Our target is the thyroglobulin type-1 domain of mouse insulin-like growth factor-binding protein 3. The site combines a helix bearing exposed hydrophobic side chains with loops rich in proline, lysine and arginine. Every structure and binding outcome here is a computed prediction, not a laboratory measurement.

Here is the target: YGPCRREMEDTLNHLKFLNVLSPRGVHIPNCDKKGFYKKKQCRPSKGRKRGFCWCVDKYGQPLPGYDTKGKDDVHC

And here is our starting minibinder, 85 residues long: SQEFINIIELLMRLFEGEDQKKIVEEIRQEVNKLKAKGVPKEFKESTASILAQVAINFADEGEEYSPEDQEVADLLEEVIDYLLQ

This is the structural model for those sequences.
Amino acid sequence: YGPCRREMEDTLNHLKFLNVLSPRGVHIPNCDKKGFYKKKQCRPSKGRKRGFCWCVDKYGQPLPGYDTKGKDDVHC
Amino acid sequence: SQEFINIIELLMRLFEGEDQKKIVEEIRQEVNKLKAKGVPKEFKESTASILAQVAINFADEGEEYSPEDQEVADLLEEVIDYLLQ
């Protein structure tokens, strides 16, 4: 698997073993079919299905210099 | 909670690409059990957040995903709405 799919599976497995910890801080990455990171990563927020979005390279590293033109509309 | 563990395992199966509609129905059944037990609001919100993040993987815009992927995302959104009622 590519690095994104591996992180996704690791995150989901970790959530199964949480006892009393809240999982609300957990992010599940957006992966392409090859298992690499999609250019646009989004985290939902209450009242917004996509919430906060940012741009990454195919290895999940944040790309500096990209500004969100609104908190829910980023162009990658 | 055993229902939460079951939901996570079902979500992992959902990415395998087989029996997706059946799997979402099984997730809905686990959600119904959580609601019947009267779990705290924060637990429902945390579970809904995880479901929503998975749904984004199926319904992401600019994708080459098939209508089948979009249907999975739509069904998950219905389960989320039900959980948060």

The binder's first helix lies against the target's helix, and its third runs along the loops.

We begin with phenylalanine 15 to glutamate in the first helix and alanine 52 to isoleucine in the third. The originals touch target Met8 and Pro44, respectively. The pair leaves the predicted hold looser, so we keep the start. Glu15 still meets Met8 and Ile52 reaches further along the loop, but binder Asn57 loses a hydrogen bond. A charge beside methionine may be costly, though either replacement could be responsible.

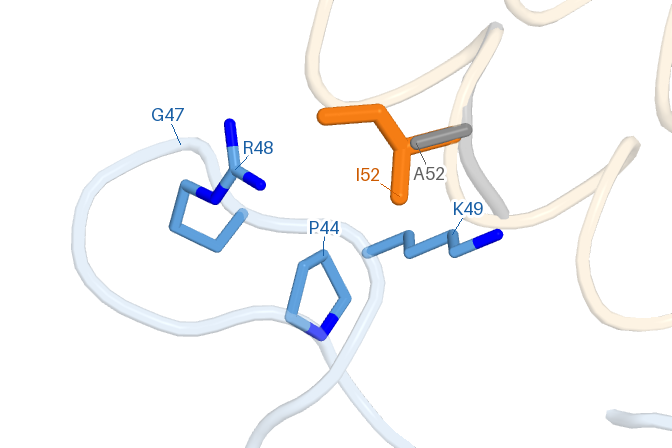
Alanine 52 to isoleucine, old side chain gray and new orange, with target Pro44, Gly47, Arg48 and Lys49 in blue. Each close-up shows one of several predicted models, with close polar atoms joined by dashes; the text follows the consensus of the predictions, so the two can differ.

Now take glutamate 42 to lysine and serine 46 to tryptophan, in the third helix. Glu42 has no steady partner, and Ser46 touches target Pro23. Given these, the model would expect essentially unaltered binding, and neither is kept. Lys42 grazes target Leu21, while Trp46 spreads over Leu15, Leu21, Ser22 and Val26. More contact apparently need not help.

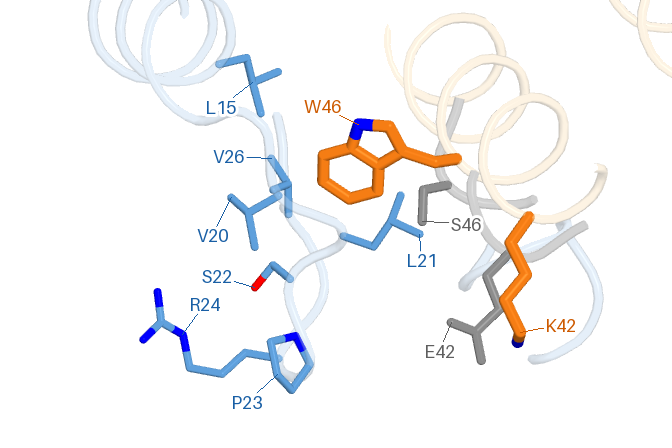
Serine 46 to tryptophan and glutamate 42 to lysine, with target Leu15, Leu21, Ser22 and Val26.

Next come isoleucine 5 to tryptophan and phenylalanine 15 to tryptophan, where the binder rests on target Lys16 and Met8. The model suggests slightly lower affinity, so the start stands. Trp5 hydrogen-bonds to the Lys16 backbone and Trp15 adds target Arg5, but binder Glu9 no longer nestles against Lys16. Perhaps the larger rings disturb their neighbours.

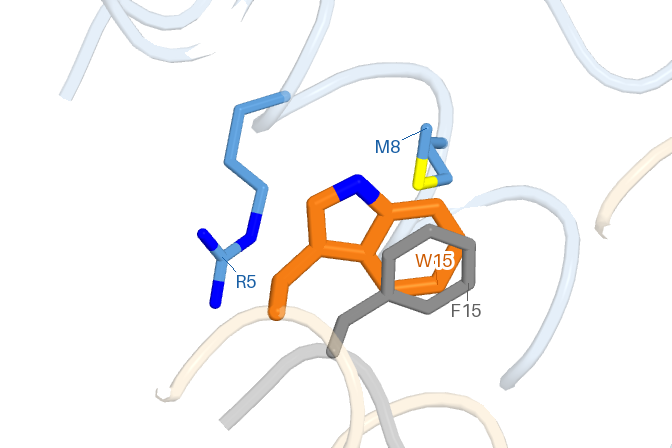
Phenylalanine 15 to tryptophan, with target Arg5 and Met8.

Consider serine 46 to aspartate with isoleucine 56 to glutamine, third-helix positions touching target Pro23 and Pro44. This variant is predicted to bind slightly better and becomes the running best. Asp46 hydrogen-bonds to target Ser22 and lies against Pro23 and Arg24, while Gln56 makes only glancing contacts. An acid plausibly suits that arginine-bearing loop, though we cannot divide the credit.

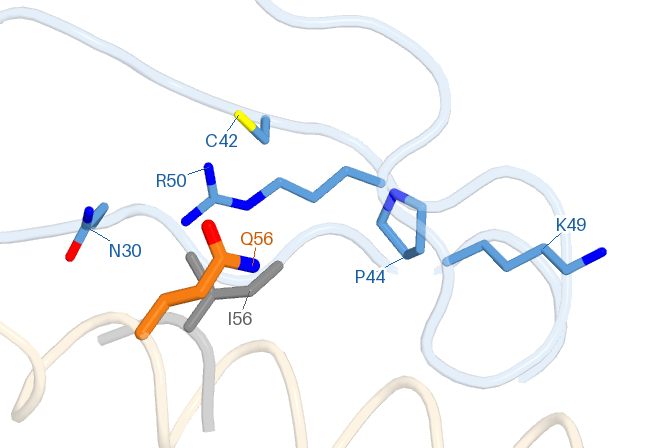
Isoleucine 56 to glutamine, with target Asn30, Cys42, Pro44 and Arg50.

On that background come phenylalanine 15 to methionine and glutamate 64 to glycine. Phe15 touches target Arg5 and Met8, and Glu64, in a binder loop, meets target Asp32 and Lys33. The modelled hold is probably looser, and we keep neither. Met15 retains Met8 and bonds to Arg5 through its backbone, while Gly64 loses touch. The missing ring or a floppier loop could be the cost.

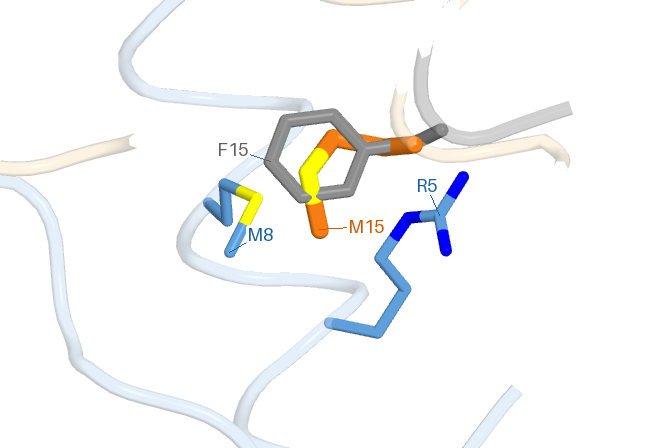
Phenylalanine 15 to methionine, with target Arg5 and Met8.

What about phenylalanine 4 to glutamine and aspartate 46 to tryptophan? Phe4, in the first helix, sits against target Leu15 and Pro23, and Asp46 engages Ser22 through Arg24. The model would expect binding that is probably diminished, so both are dropped. Gln4 hydrogen-bonds to target Asn19, and Trp46 covers Asn19, Val20 and Pro23. Since tryptophan was tolerated here earlier, losing the aspartate or the Phe4 ring seems a likelier cause than bulk.

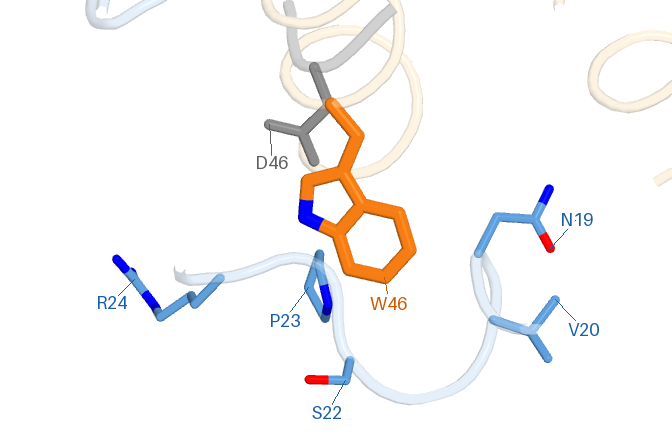
Aspartate 46 to tryptophan, with target Asn19, Val20, Ser22, Pro23 and Arg24.

We turn to glutamate 45 to histidine and aspartate 60 to alanine. Glu45, in the third helix, leans on target Lys46, and Asp60, in the loop, brushes Lys38. The model suggests affinity stays about where it was, and the running best stands. His45 skims target Gly47 and Ala60 has no steady partner, so the old contacts probably contribute little here.

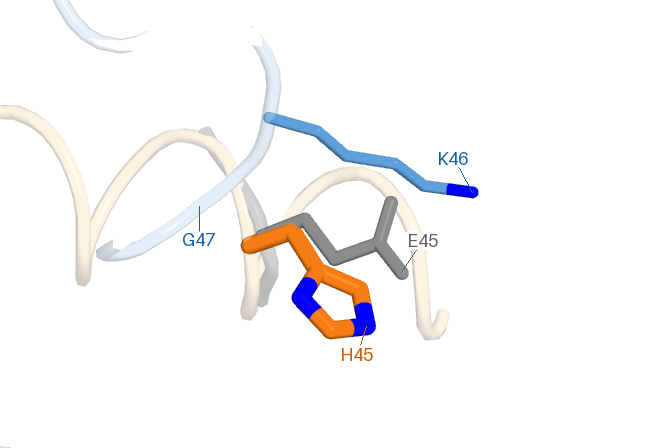
Glutamate 45 to histidine, with target Lys46 and Gly47.

Here is glutamine 56 to leucine alone, at a position lightly touching target Asn30, Lys38, Cys42 and Arg50. The variant is predicted to bind about as well, so glutamine stays. Leu56 settles against Cys42, but the position seems fairly indifferent to polarity.

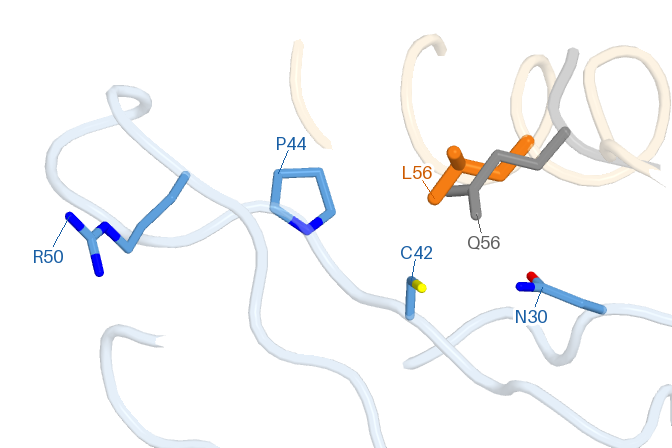
Glutamine 56 to leucine, with target Asn30, Cys42, Pro44 and Arg50.

In the binder's loop, alanine 59 to glutamate changes a residue that just reaches target Lys38. It leaves the computed hold slightly tighter and joins the running best. Glu59 still only grazes Lys38, while binder Val54 gains target Ile28. The direct contacts explain little, though attraction to the basic loops may help.

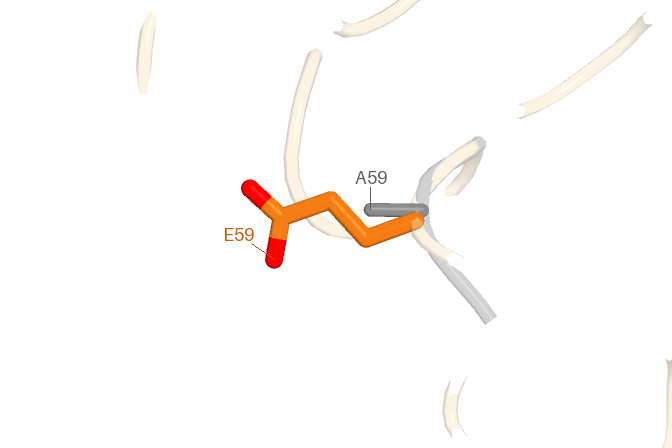
Alanine 59 to glutamate, with no target residue near enough to draw.

Now for isoleucine 50 to aspartate and isoleucine 80 to glutamine. Ile50, in the third helix, contacts target Leu15 and Ile28, and Ile80, in the fourth, contacts Arg48. Given these, the model would expect greatly diminished binding, and neither is kept. Asp50 touches target Leu21 instead, Gln80 skims Lys49, and binder Phe4, Ile8 and Gln53 all lose contacts. A charge in a hydrophobic patch is the likely problem, although this pair does not isolate it.

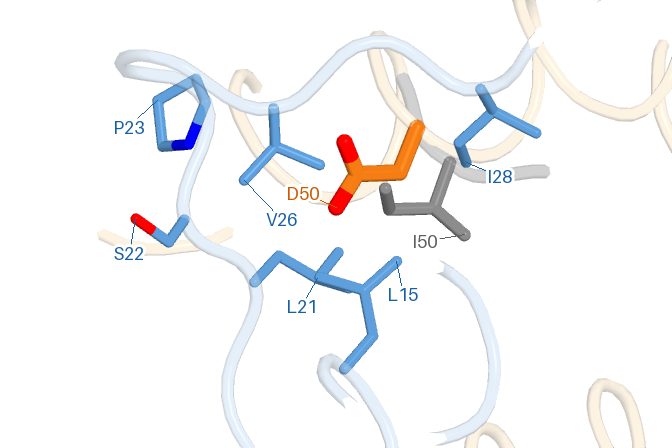
Isoleucine 50 to aspartate, with target Leu15, Leu21, Val26 and Ile28.

A helical turn away is glutamine 53 to lysine. Gln53 hydrogen-bonds to target His27 and the backbone of Val26 and Ile28. The model suggests lower affinity than before, so glutamine remains. Lys53 bonds to the backbone of target Pro23 and Val26, giving up the His27 and Ile28 bonds. An amide both donates and accepts hydrogen bonds, whereas lysine only donates, which probably explains the loss.

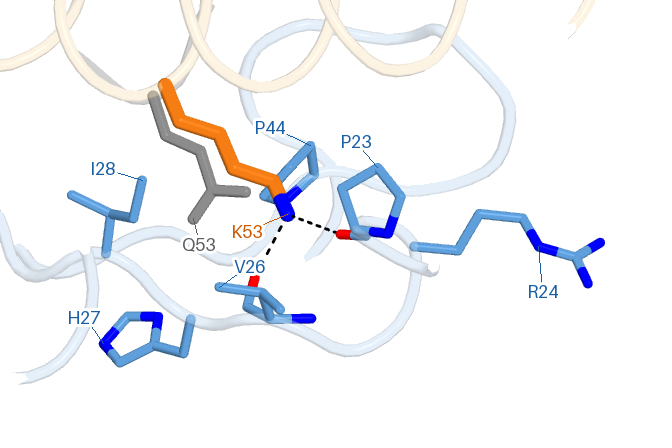
Glutamine 53 to lysine, with target Pro23, Val26, His27, Ile28 and Pro44.

Back in the loop, we have glutamate 64 to aspartate and serine 66 to glutamine. Glu64 lies against target Asp32 and Lys33, and Ser66 brushes Lys33. This variant binds about as well in the prediction and is set aside. Both new residues merely graze Lys33, suggesting a tolerant edge of the interface.

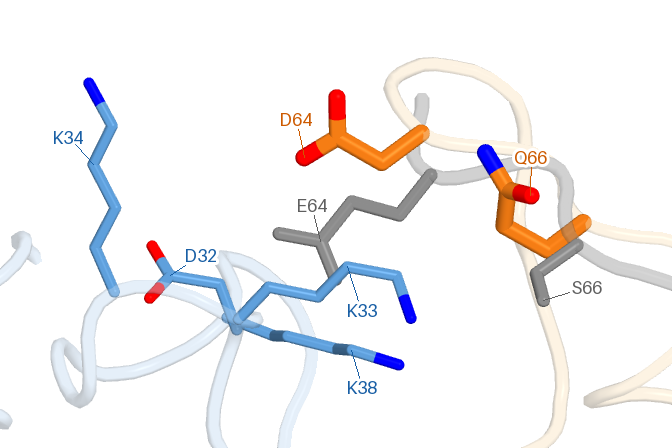
Glutamate 64 to aspartate and serine 66 to glutamine, with target Asp32, Lys33, Lys34 and Lys38.

Then come glutamate 61 to aspartate and glutamate 64 to glycine. Glu61 currently has no steady partner, while Glu64 meets target Asp32 and Lys33. The predicted hold is much as it was, so the running best is unchanged. Asp61 forms a salt bridge with target Lys38 and Gly64 lets go. These effects may cancel, or both may be small.

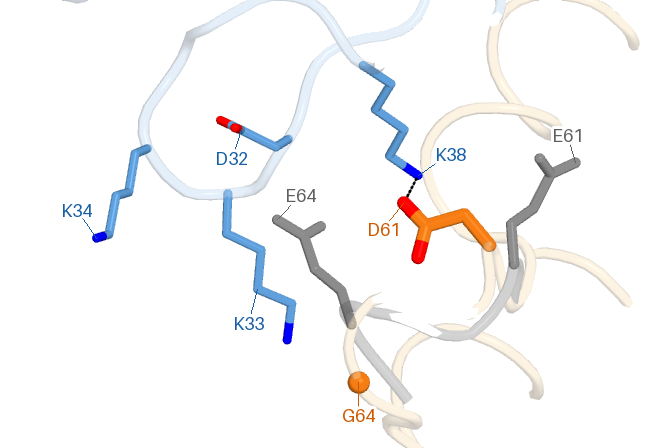
Glutamate 61 to aspartate and glutamate 64 to glycine, with target Asp32, Lys33, Lys34 and Lys38.

Take methionine 12 to glutamine and serine 49 to aspartate. Met12, in the first helix, rests on target Leu12 and Asn13, and Ser49, in the third, skims Pro44. Given these, the model would expect improved binding, and both are carried forward. Gln12 keeps Leu12 and hydrogen-bonds to target Glu9, Asn13 and Lys16. Asp49 presses against Pro44 and bonds to the target's Gly47 backbone. Either set of new polar contacts could account for the gain.

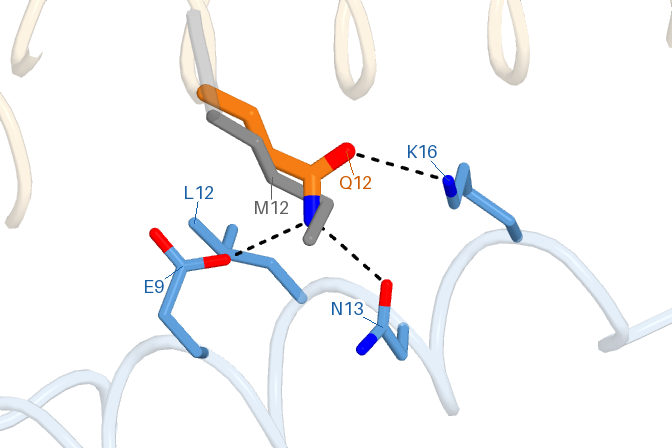
Methionine 12 to glutamine, with target Glu9, Leu12, Asn13 and Lys16.

Now consider phenylalanine 43 to tyrosine and aspartate 60 to glutamate. Phe43, in the third helix, touches target Pro23, and Asp60 forms a salt bridge with Lys38. The variant is predicted to bind worse and is not kept. Tyr43 adds a hydrogen bond to the target's Leu21 backbone and Glu60 preserves the bridge, so the contacts do not explain the decline.

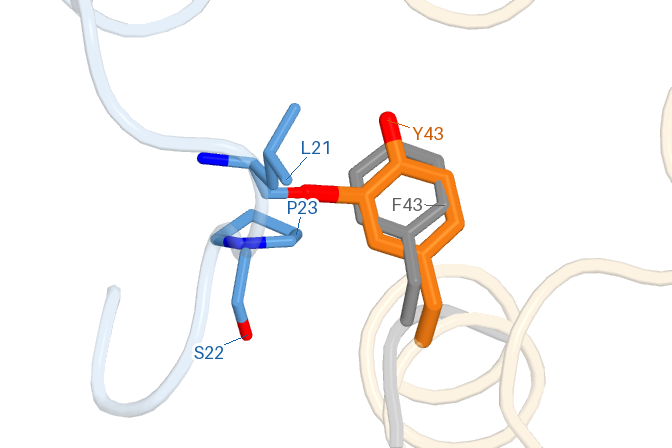
Phenylalanine 43 to tyrosine, with target Leu21, Ser22 and Pro23.

The overall best therefore carries Gln12, Asp46, Asp49, Gln56 and Glu59. It is predicted to bind far better than the start, with a confidently modelled interface.

Here is its sequence: SQEFINIIELLQRLFEGEDQKKIVEEIRQEVNKLKAKGVPKEFKEDTADILAQVAQNFEDEGEEYSPEDQEVADLLEEVIDYLLQ

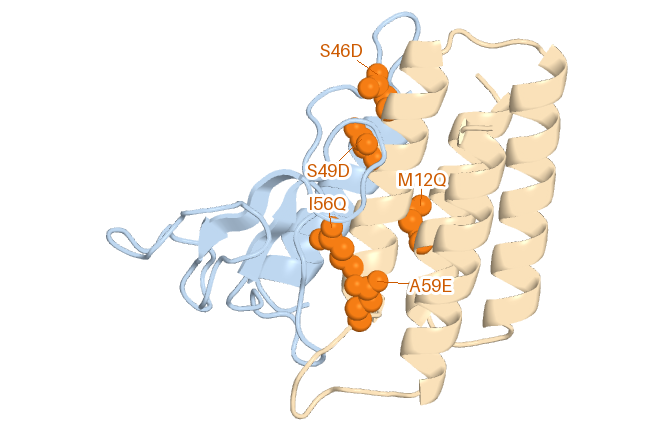
The final complex, target pale blue and binder pale orange, with side chains that differ from the start as orange spheres.

So what does this target want? The predictions favor a hydrophobic centre, with binder Phe4, Ile8 and Ile50 covering target Leu15 and its neighbours, and Phe15 against Met8. Every variant replacing Phe15 seems to lose some ground, though it is never replaced alone.

Around that centre, they favor amides: binder Gln53 and Asn57 bonding to the target's loop backbone, and Gln12 to its helix. Facing the basic loops, they favor acids at binder positions 46, 49 and 59. In the final model, Asp46 pairs with target Arg24, and Glu59 with Lys49 and Arg50. Of the retained replacements, only Glu59 shows its benefit alone.

Binder positions 56, 64 and 66 look tolerant. The predictions argue against a charge at position 50, lysine at 53, and enlarging side chains simply to touch more of the target.